# Fitting a minibinder to an acyl carrier protein

How does a small protein hold a surface that is both oily and acidic? This site on a Streptomyces acyl carrier protein mixes exposed hydrophobic side chains with aspartates, glutamates and stretches of open backbone. A binder has to cover the nonpolar parts without burying polar groups and leaving them unpaired.

The target sequence: MSAQDLDPRTLDAMVKEILALRLRVAPDQLSDAFTLEDLGMDSLLLAESLTALETRFDVVIDPVRFAERLTPSLSLGALISELAAQIGAAR

The starting design, a helical minibinder of 90 residues: MSRYEREFRRLFDVLRELRDRGGSREDAIRIRYIIGSAFGLAEQYKRSGERDPRVLEILRRLRDLVEEILRRRGDPEILRLARRVFREVL

Structure prediction before any mutation:
Amino acid sequence: MSAQDLDPRTLDAMVKEILALRLRVAPDQLSDAFTLEDLGMDSLLLAESLTALETRFDVVIDPVRFAERLTPSLSLGALISELAAQIGAAR
Amino acid sequence: MSRYEREFRRLFDVLRELRDRGGSREDAIRIRYIIGSAFGLAEQYKRSGERDPRVLEILRRLRDLVEEILRRRGDPEILRLARRVFREVL
């Protein structure tokens, strides 16, 4: 099954797994309500996470549009949703 | 050291290392996202209203490095964006 055929919930779960790997935590220990600051997700770790997502899904994420929304208070759920939306749209 | 100084310095150090290491495909992808993160952090800093000279100093060095990399890659649209972002924060 190509990534282009995945439903939105499956894509969200895959994005969450990749982020969890970069954060070095199990996905089930992540709450969507955690902020990026709660998770220790800084600008460099985010850039490395976007690199991993592009490599995995073979799509280009738009860092400029996305980066304007990246504040320490952004929730993990909002981050996952935005990443999944961009990945789904770019395919 | 403030959050902004720390994060800009980390982005600068990694970006400089990647420029010097030469270009695997993965490194080129990583460079793009580091530059994008630098733009986002610069926008956050501008909105904060803070004018810490130490942050502005690393921002100037980061601007010079980003523009050097983008000139070598032939990315005229992204180079124009970088010049605007750094002009507005500096």

All structures and binding outcomes here were predicted by computation, and none was measured. Each trial made one or more substitutions in the best design so far, called the baseline, and was compared with it.

## 1. Y33L

Y33L, in the binder's second helix, was predicted to bind far worse than the starting design. The tyrosine had lain against target A47, L50, T51, E54, I61 and P63, hydrogen bonding to E54 and the backbone of I61. With leucine, the binder could not be placed reliably on the target. Leucine is shorter and has no hydroxyl, so it probably could not reproduce that mix of packing and polar bonding. Y33 stayed.

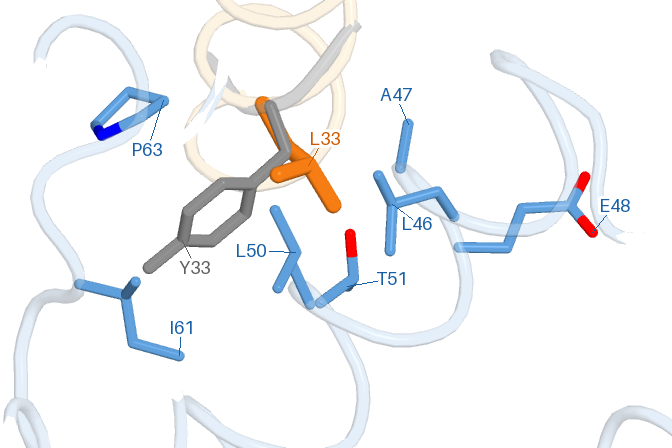
Y33L laid onto the earlier pose near target L50, I61 and P63, with the old side chain gray, the new one orange and target residues blue. Dashes in these pictures mark polar contacts in a single prediction; a bond that most other predictions lack is treated as absent in the text.

## 2. E7S

E7S, in the first helix, scored far below the baseline. The glutamate had rested against target D42 and hydrogen bonded to both the side chain and backbone of target S43. The variant gave no dependable model of the complex. Serine can form hydrogen bonds too, but it likely lacked the reach to make these, and the glutamate was retained.

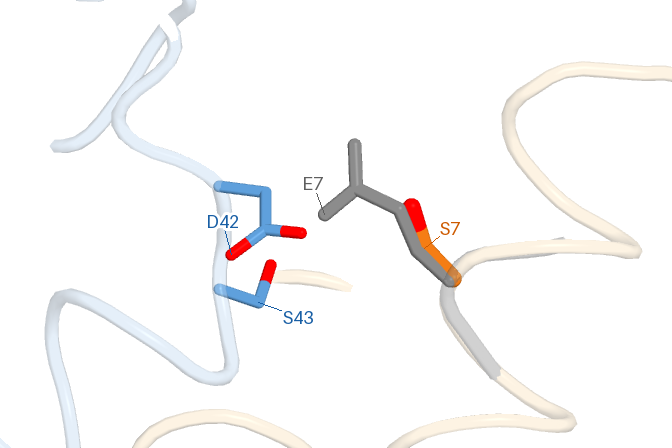
E7S laid onto the earlier pose beside target D42 and S43.

## 3. L81A

With L81A, in the fourth helix, the design was predicted to bind far better. Leucine and alanine both touched target V64, and the only other change was that binder R3 lost contact with target P72. These contacts do not explain so large a gain, although the smaller side chain may have eased crowding near V64. This variant became the baseline.

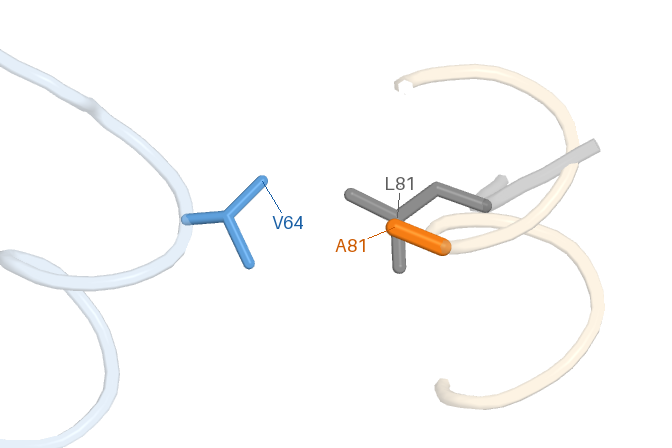
L81A beside target V64.

## 4. R30H

R30H, in the second helix, scored far below the new baseline. The arginine had only grazed target T51, whereas histidine settled against it. Meanwhile, binder I34 shifted from target L44 to A47. Losing that hydrophobic pairing may have been costly, as may replacing a positive charge with a mostly neutral ring beside an acidic surface. The substitution was dropped.

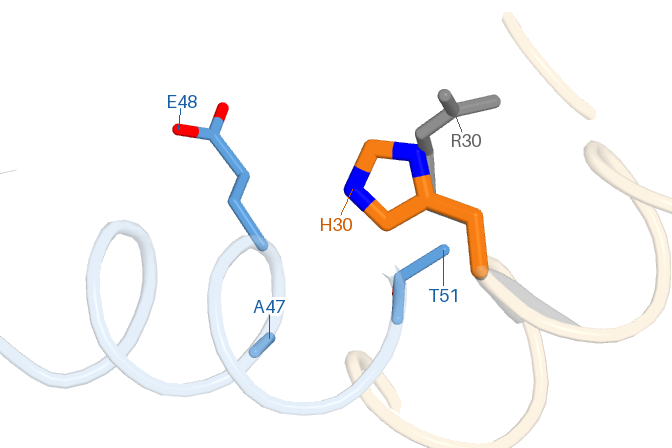
R30H near target A47, E48 and T51.

## 5. I34Y

I34Y, one turn further along, was predicted to bind far worse. Isoleucine had contacted target L44. Tyrosine kept that contact, reached target A47 and E48, and hydrogen bonded to E48, while binder R30 came against target T51.

In the first helix, however, binder E7 lost its packing against target D42, and binder L11 lost target S43. The bulky ring may have gained its contacts by disturbing the neighboring helix. I34 stayed.

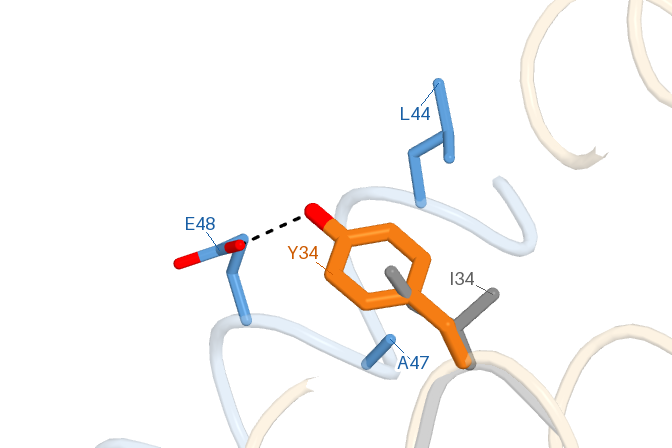
I34Y with target L44, A47 and E48.

## 6. G36L

G36L, also in the second helix, scored above the baseline. Glycine had scarcely reached target P63, but leucine made steady contact with it, and binder R30 gained contact with target E48. Leucine plausibly helped by covering the nonpolar proline ring, and it also favors a helix more than glycine does. G36L was carried forward alongside L81A.

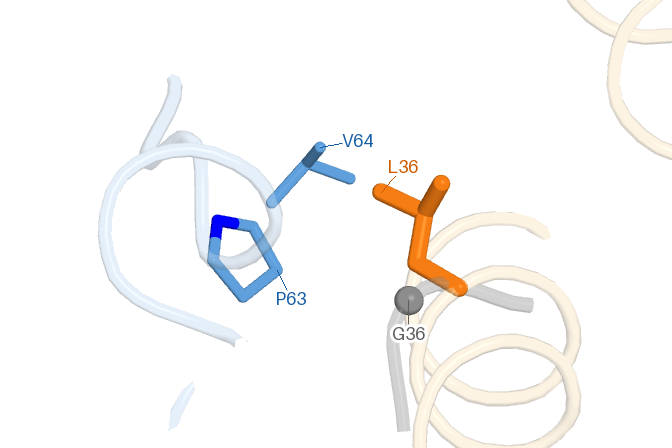
G36L beside target P63 and V64.

## 7. E7K/I29S/R30H

The combination E7K/I29S/R30H was predicted to bind far worse. In the baseline, binder E7 hydrogen bonded to target S43, binder I29 lay against target T51 and E54, and binder R30 now formed a salt bridge with target E48. The variant had no reliable bound arrangement and was set aside.

Lysine might have seemed a better neighbor than glutamate for the target's negative D42, but it cannot accept hydrogen bonds as a carboxylate does. Still, the loss cannot be assigned to any one substitution, and R30H had already fared poorly alone.

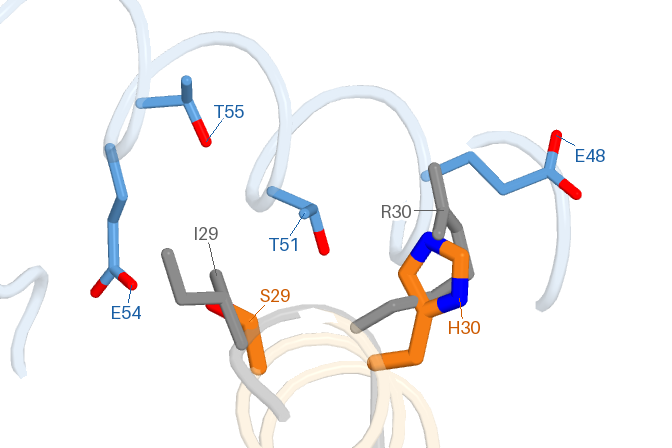
R30H and I29S near target E48, T51, E54 and T55.

## 8. D20R

D20R, in the first helix, scored about level with the baseline. Neither aspartate nor arginine made lasting contact with the target. Adding positive charge away from the interface apparently offered little, even against an acidic partner, and the baseline was unchanged.

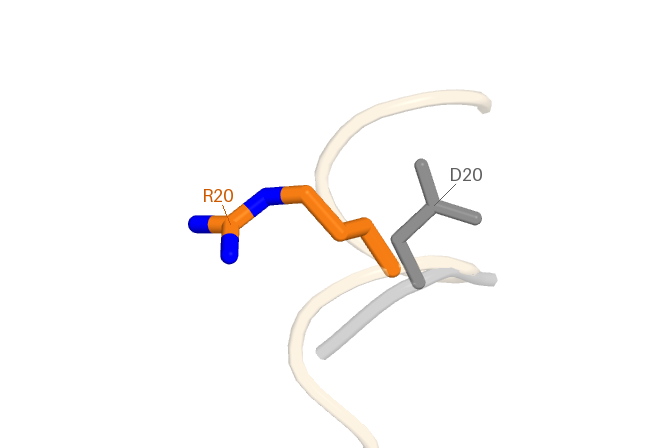
D20R, with no target residue close enough to be drawn.

## 9. R30D

With R30D, the design scored far below the baseline. Arginine had touched target T51 and paired with target E48, while the aspartate variant could not be positioned with confidence. A short, negative side chain would give up that reach and probably repel E48. R30 was kept.

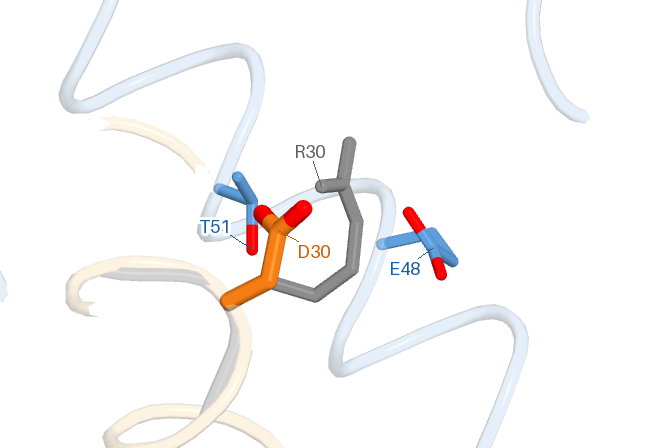
R30D laid onto the earlier pose near target E48 and T51.

## 10. A81L

A81L, which restored the starting leucine, was predicted to bind far worse. In this baseline alanine had no persistent contact with the target, and leucine regained contact with target V64. The comparison thus favored alanine in both directions, even when only leucine touched the target. Extra bulk here may have hindered the seating of the rest of the binder. A81 remained.

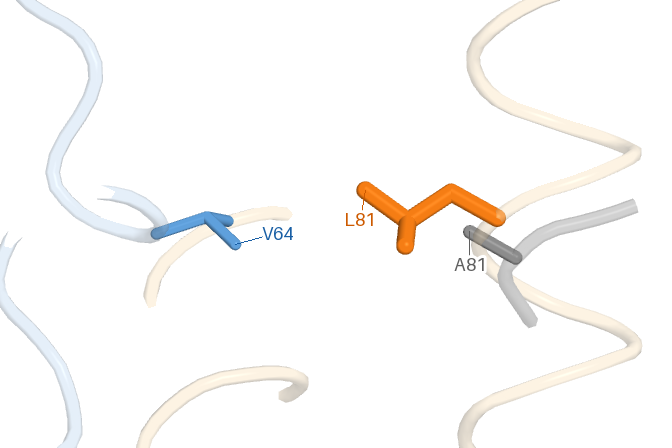
A81L beside target V64.

## 11. E26L/R30Q/L36I

E26L/R30Q/L36I, all in the second helix, scored far below the baseline. Binder E26 had only brushed target T51 and T55, binder R30 had paired with target E48, and binder L36 had covered target P63. No trustworthy complex emerged for the variant. Glutamine cannot form a salt bridge, and isoleucine branches closer to the backbone than leucine, but the effects of the three substitutions could not be separated. None was kept.

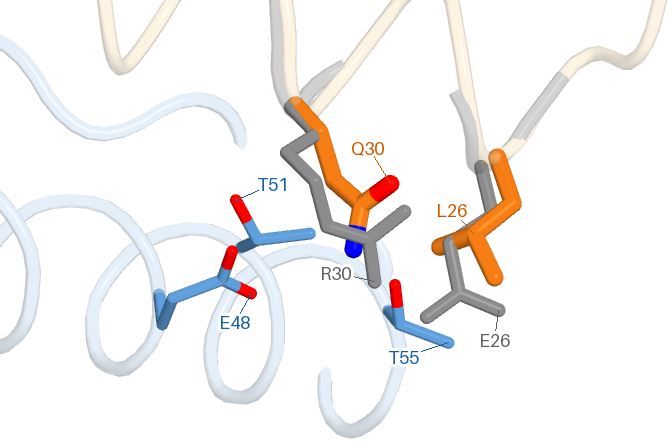
R30Q and E26L laid onto the earlier pose near target E48, T51 and T55.

## 12. R10G

R10G, in the first helix, was predicted to bind about as well as the baseline. Arginine had formed a salt bridge with target D42 and leaned on target L44, which glycine hardly reached. Elsewhere, binder L36 gained target V64, binder R47 gained target E68, and binder S37 lost its packing against target S43. Binder E7 also no longer held its charge close to D42.

These shifts may have balanced out, or the salt bridge may have been worth little. The baseline kept R10.

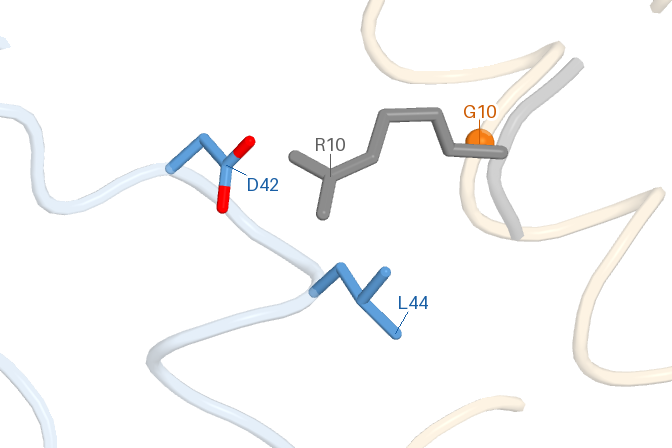
R10G near target D42 and L44.

## 13. V14A/S37V/E68D

V14A/S37V/E68D was predicted to bind better. In the first helix, alanine preserved the valine's contact with target L44. In the second, S37 had touched target S43, and valine extended that contact to L46 and A47. The binder's own residue 68, in the third helix, had no steady contact before or after.

Binder L36 also gained target V64, and binder R47 gained packing and a salt bridge with the target's E68, while binder R30 lost both with target E48. Better hydrophobic coverage by V37 is a plausible explanation, but no variant isolated it. All three substitutions entered the baseline.

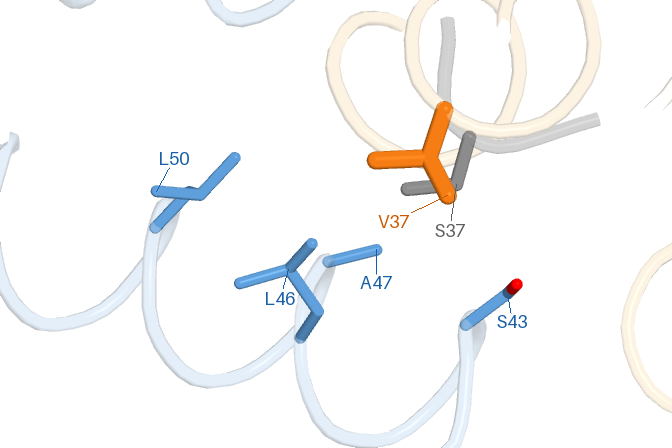
S37V among target S43, L46, A47 and L50.

## 14. Y33W

Y33W scored far below this baseline. Tryptophan retained much of the tyrosine's packing and a hydrogen bond to target E54, and it newly reached target F66. However, it lost the packing against E54 and P63 and the bond to the I61 backbone.

Binder R3, L36 and R47 also lost packing against target P72, V64 and E68, respectively, although binder R30 recovered its salt bridge. The larger ring probably fitted only at the expense of the surrounding interface. Y33 stayed.

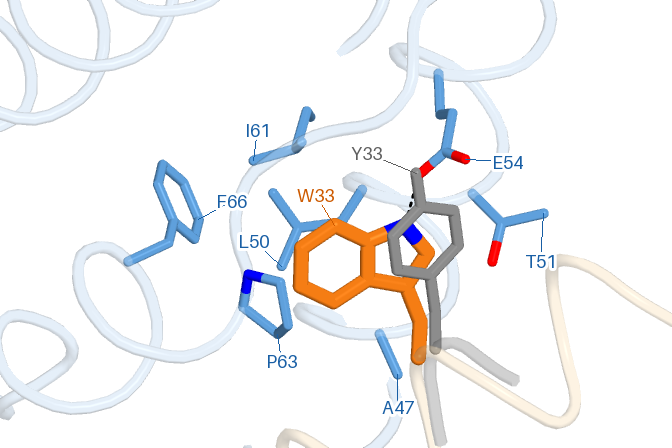
Y33W among target L50, E54, I61, P63 and F66.

## 15. Y33I

Y33I was predicted to bind far worse. Isoleucine still touched target A47, L50, T51 and E54, but it fell short of I61 and P63 and made none of the tyrosine's hydrogen bonds. Binder V37 and R47 lost packing against target L46 and E68, respectively. Hydrophobic character alone appeared insufficient here, and the tyrosine was retained.

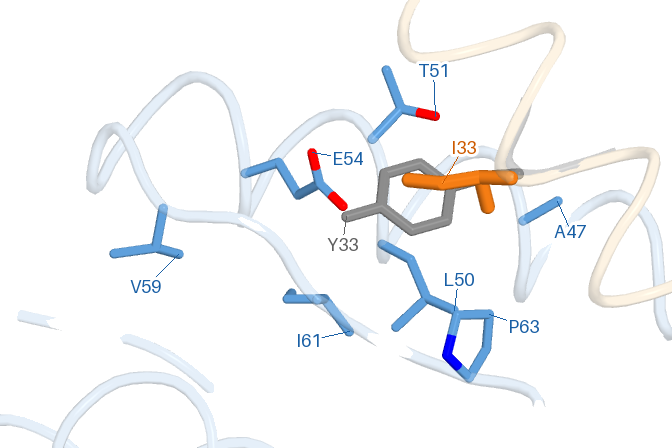
Y33I among target A47, L50, T51, E54, I61 and P63.

## 16. V37H

V37H scored far below the baseline. Valine had nestled against target S43, L46 and A47, whereas the histidine variant yielded no convincing placement. A larger, polar ring was probably a poor match for this close, largely nonpolar patch. V37 was kept.

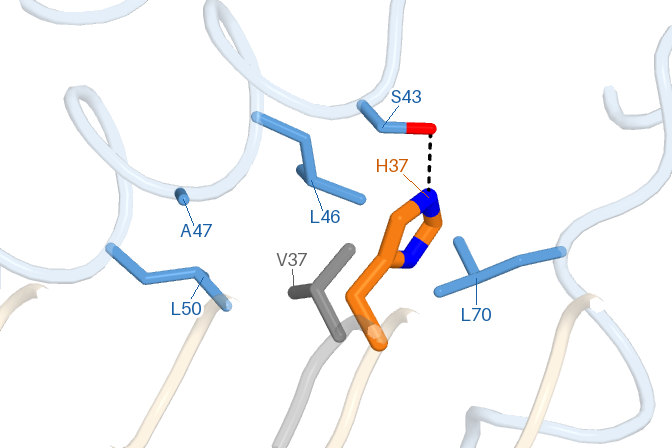
V37H near target S43, L46, A47, L50 and L70.

## The final design and what the target favors

The best design overall came from trial 13. It carried V14A/G36L/S37V/E68D/L81A and was predicted to bind far better than the start, with a confidently modelled interface.

Its sequence: MSRYEREFRRLFDALRELRDRGGSREDAIRIRYIILVAFGLAEQYKRSGERDPRVLEILRRLRDLVEDILRRRGDPEILRAARRVFREVL

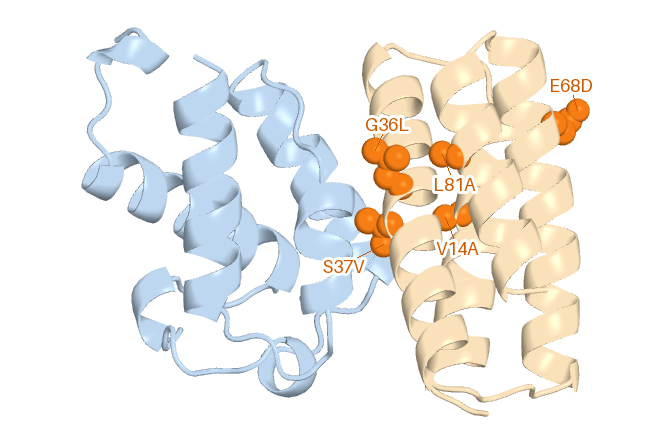
The final complex, with the target pale blue, the binder pale orange and side chains that differ from the start shown as orange spheres.

The predictions favor an interface built around the binder's second helix. Tyrosine at position 33 spans the target surface from A47 to P63 while hydrogen bonding to E54 and the I61 backbone, and leucine, isoleucine and tryptophan were all poor replacements. Beside it, the favored design has leucine at 36 over target P63 and V64, and compact valine at 37 against target L46 and A47, though valine's benefit was seen only in combination.

Around this core, the predictions favor binder E7 for hydrogen bonding to target S43, binder I34 against target L44, and a small alanine at binder position 81. They also prefer arginine at binder position 30 to histidine or aspartate, although its salt bridge came and went. Binder R32 and R47 pair with target E54 and E68 but were never varied, while removing the charge at binder position 10 or reversing it at 20 made little difference.

The models argue against replacing Y33, shortening E7, putting a negative charge at 30, or adding bulk at 34, 37 or 81. On this surface, they reward side chains whose size and polarity match the local patch, and an extra contact alone is no assurance of better predicted binding.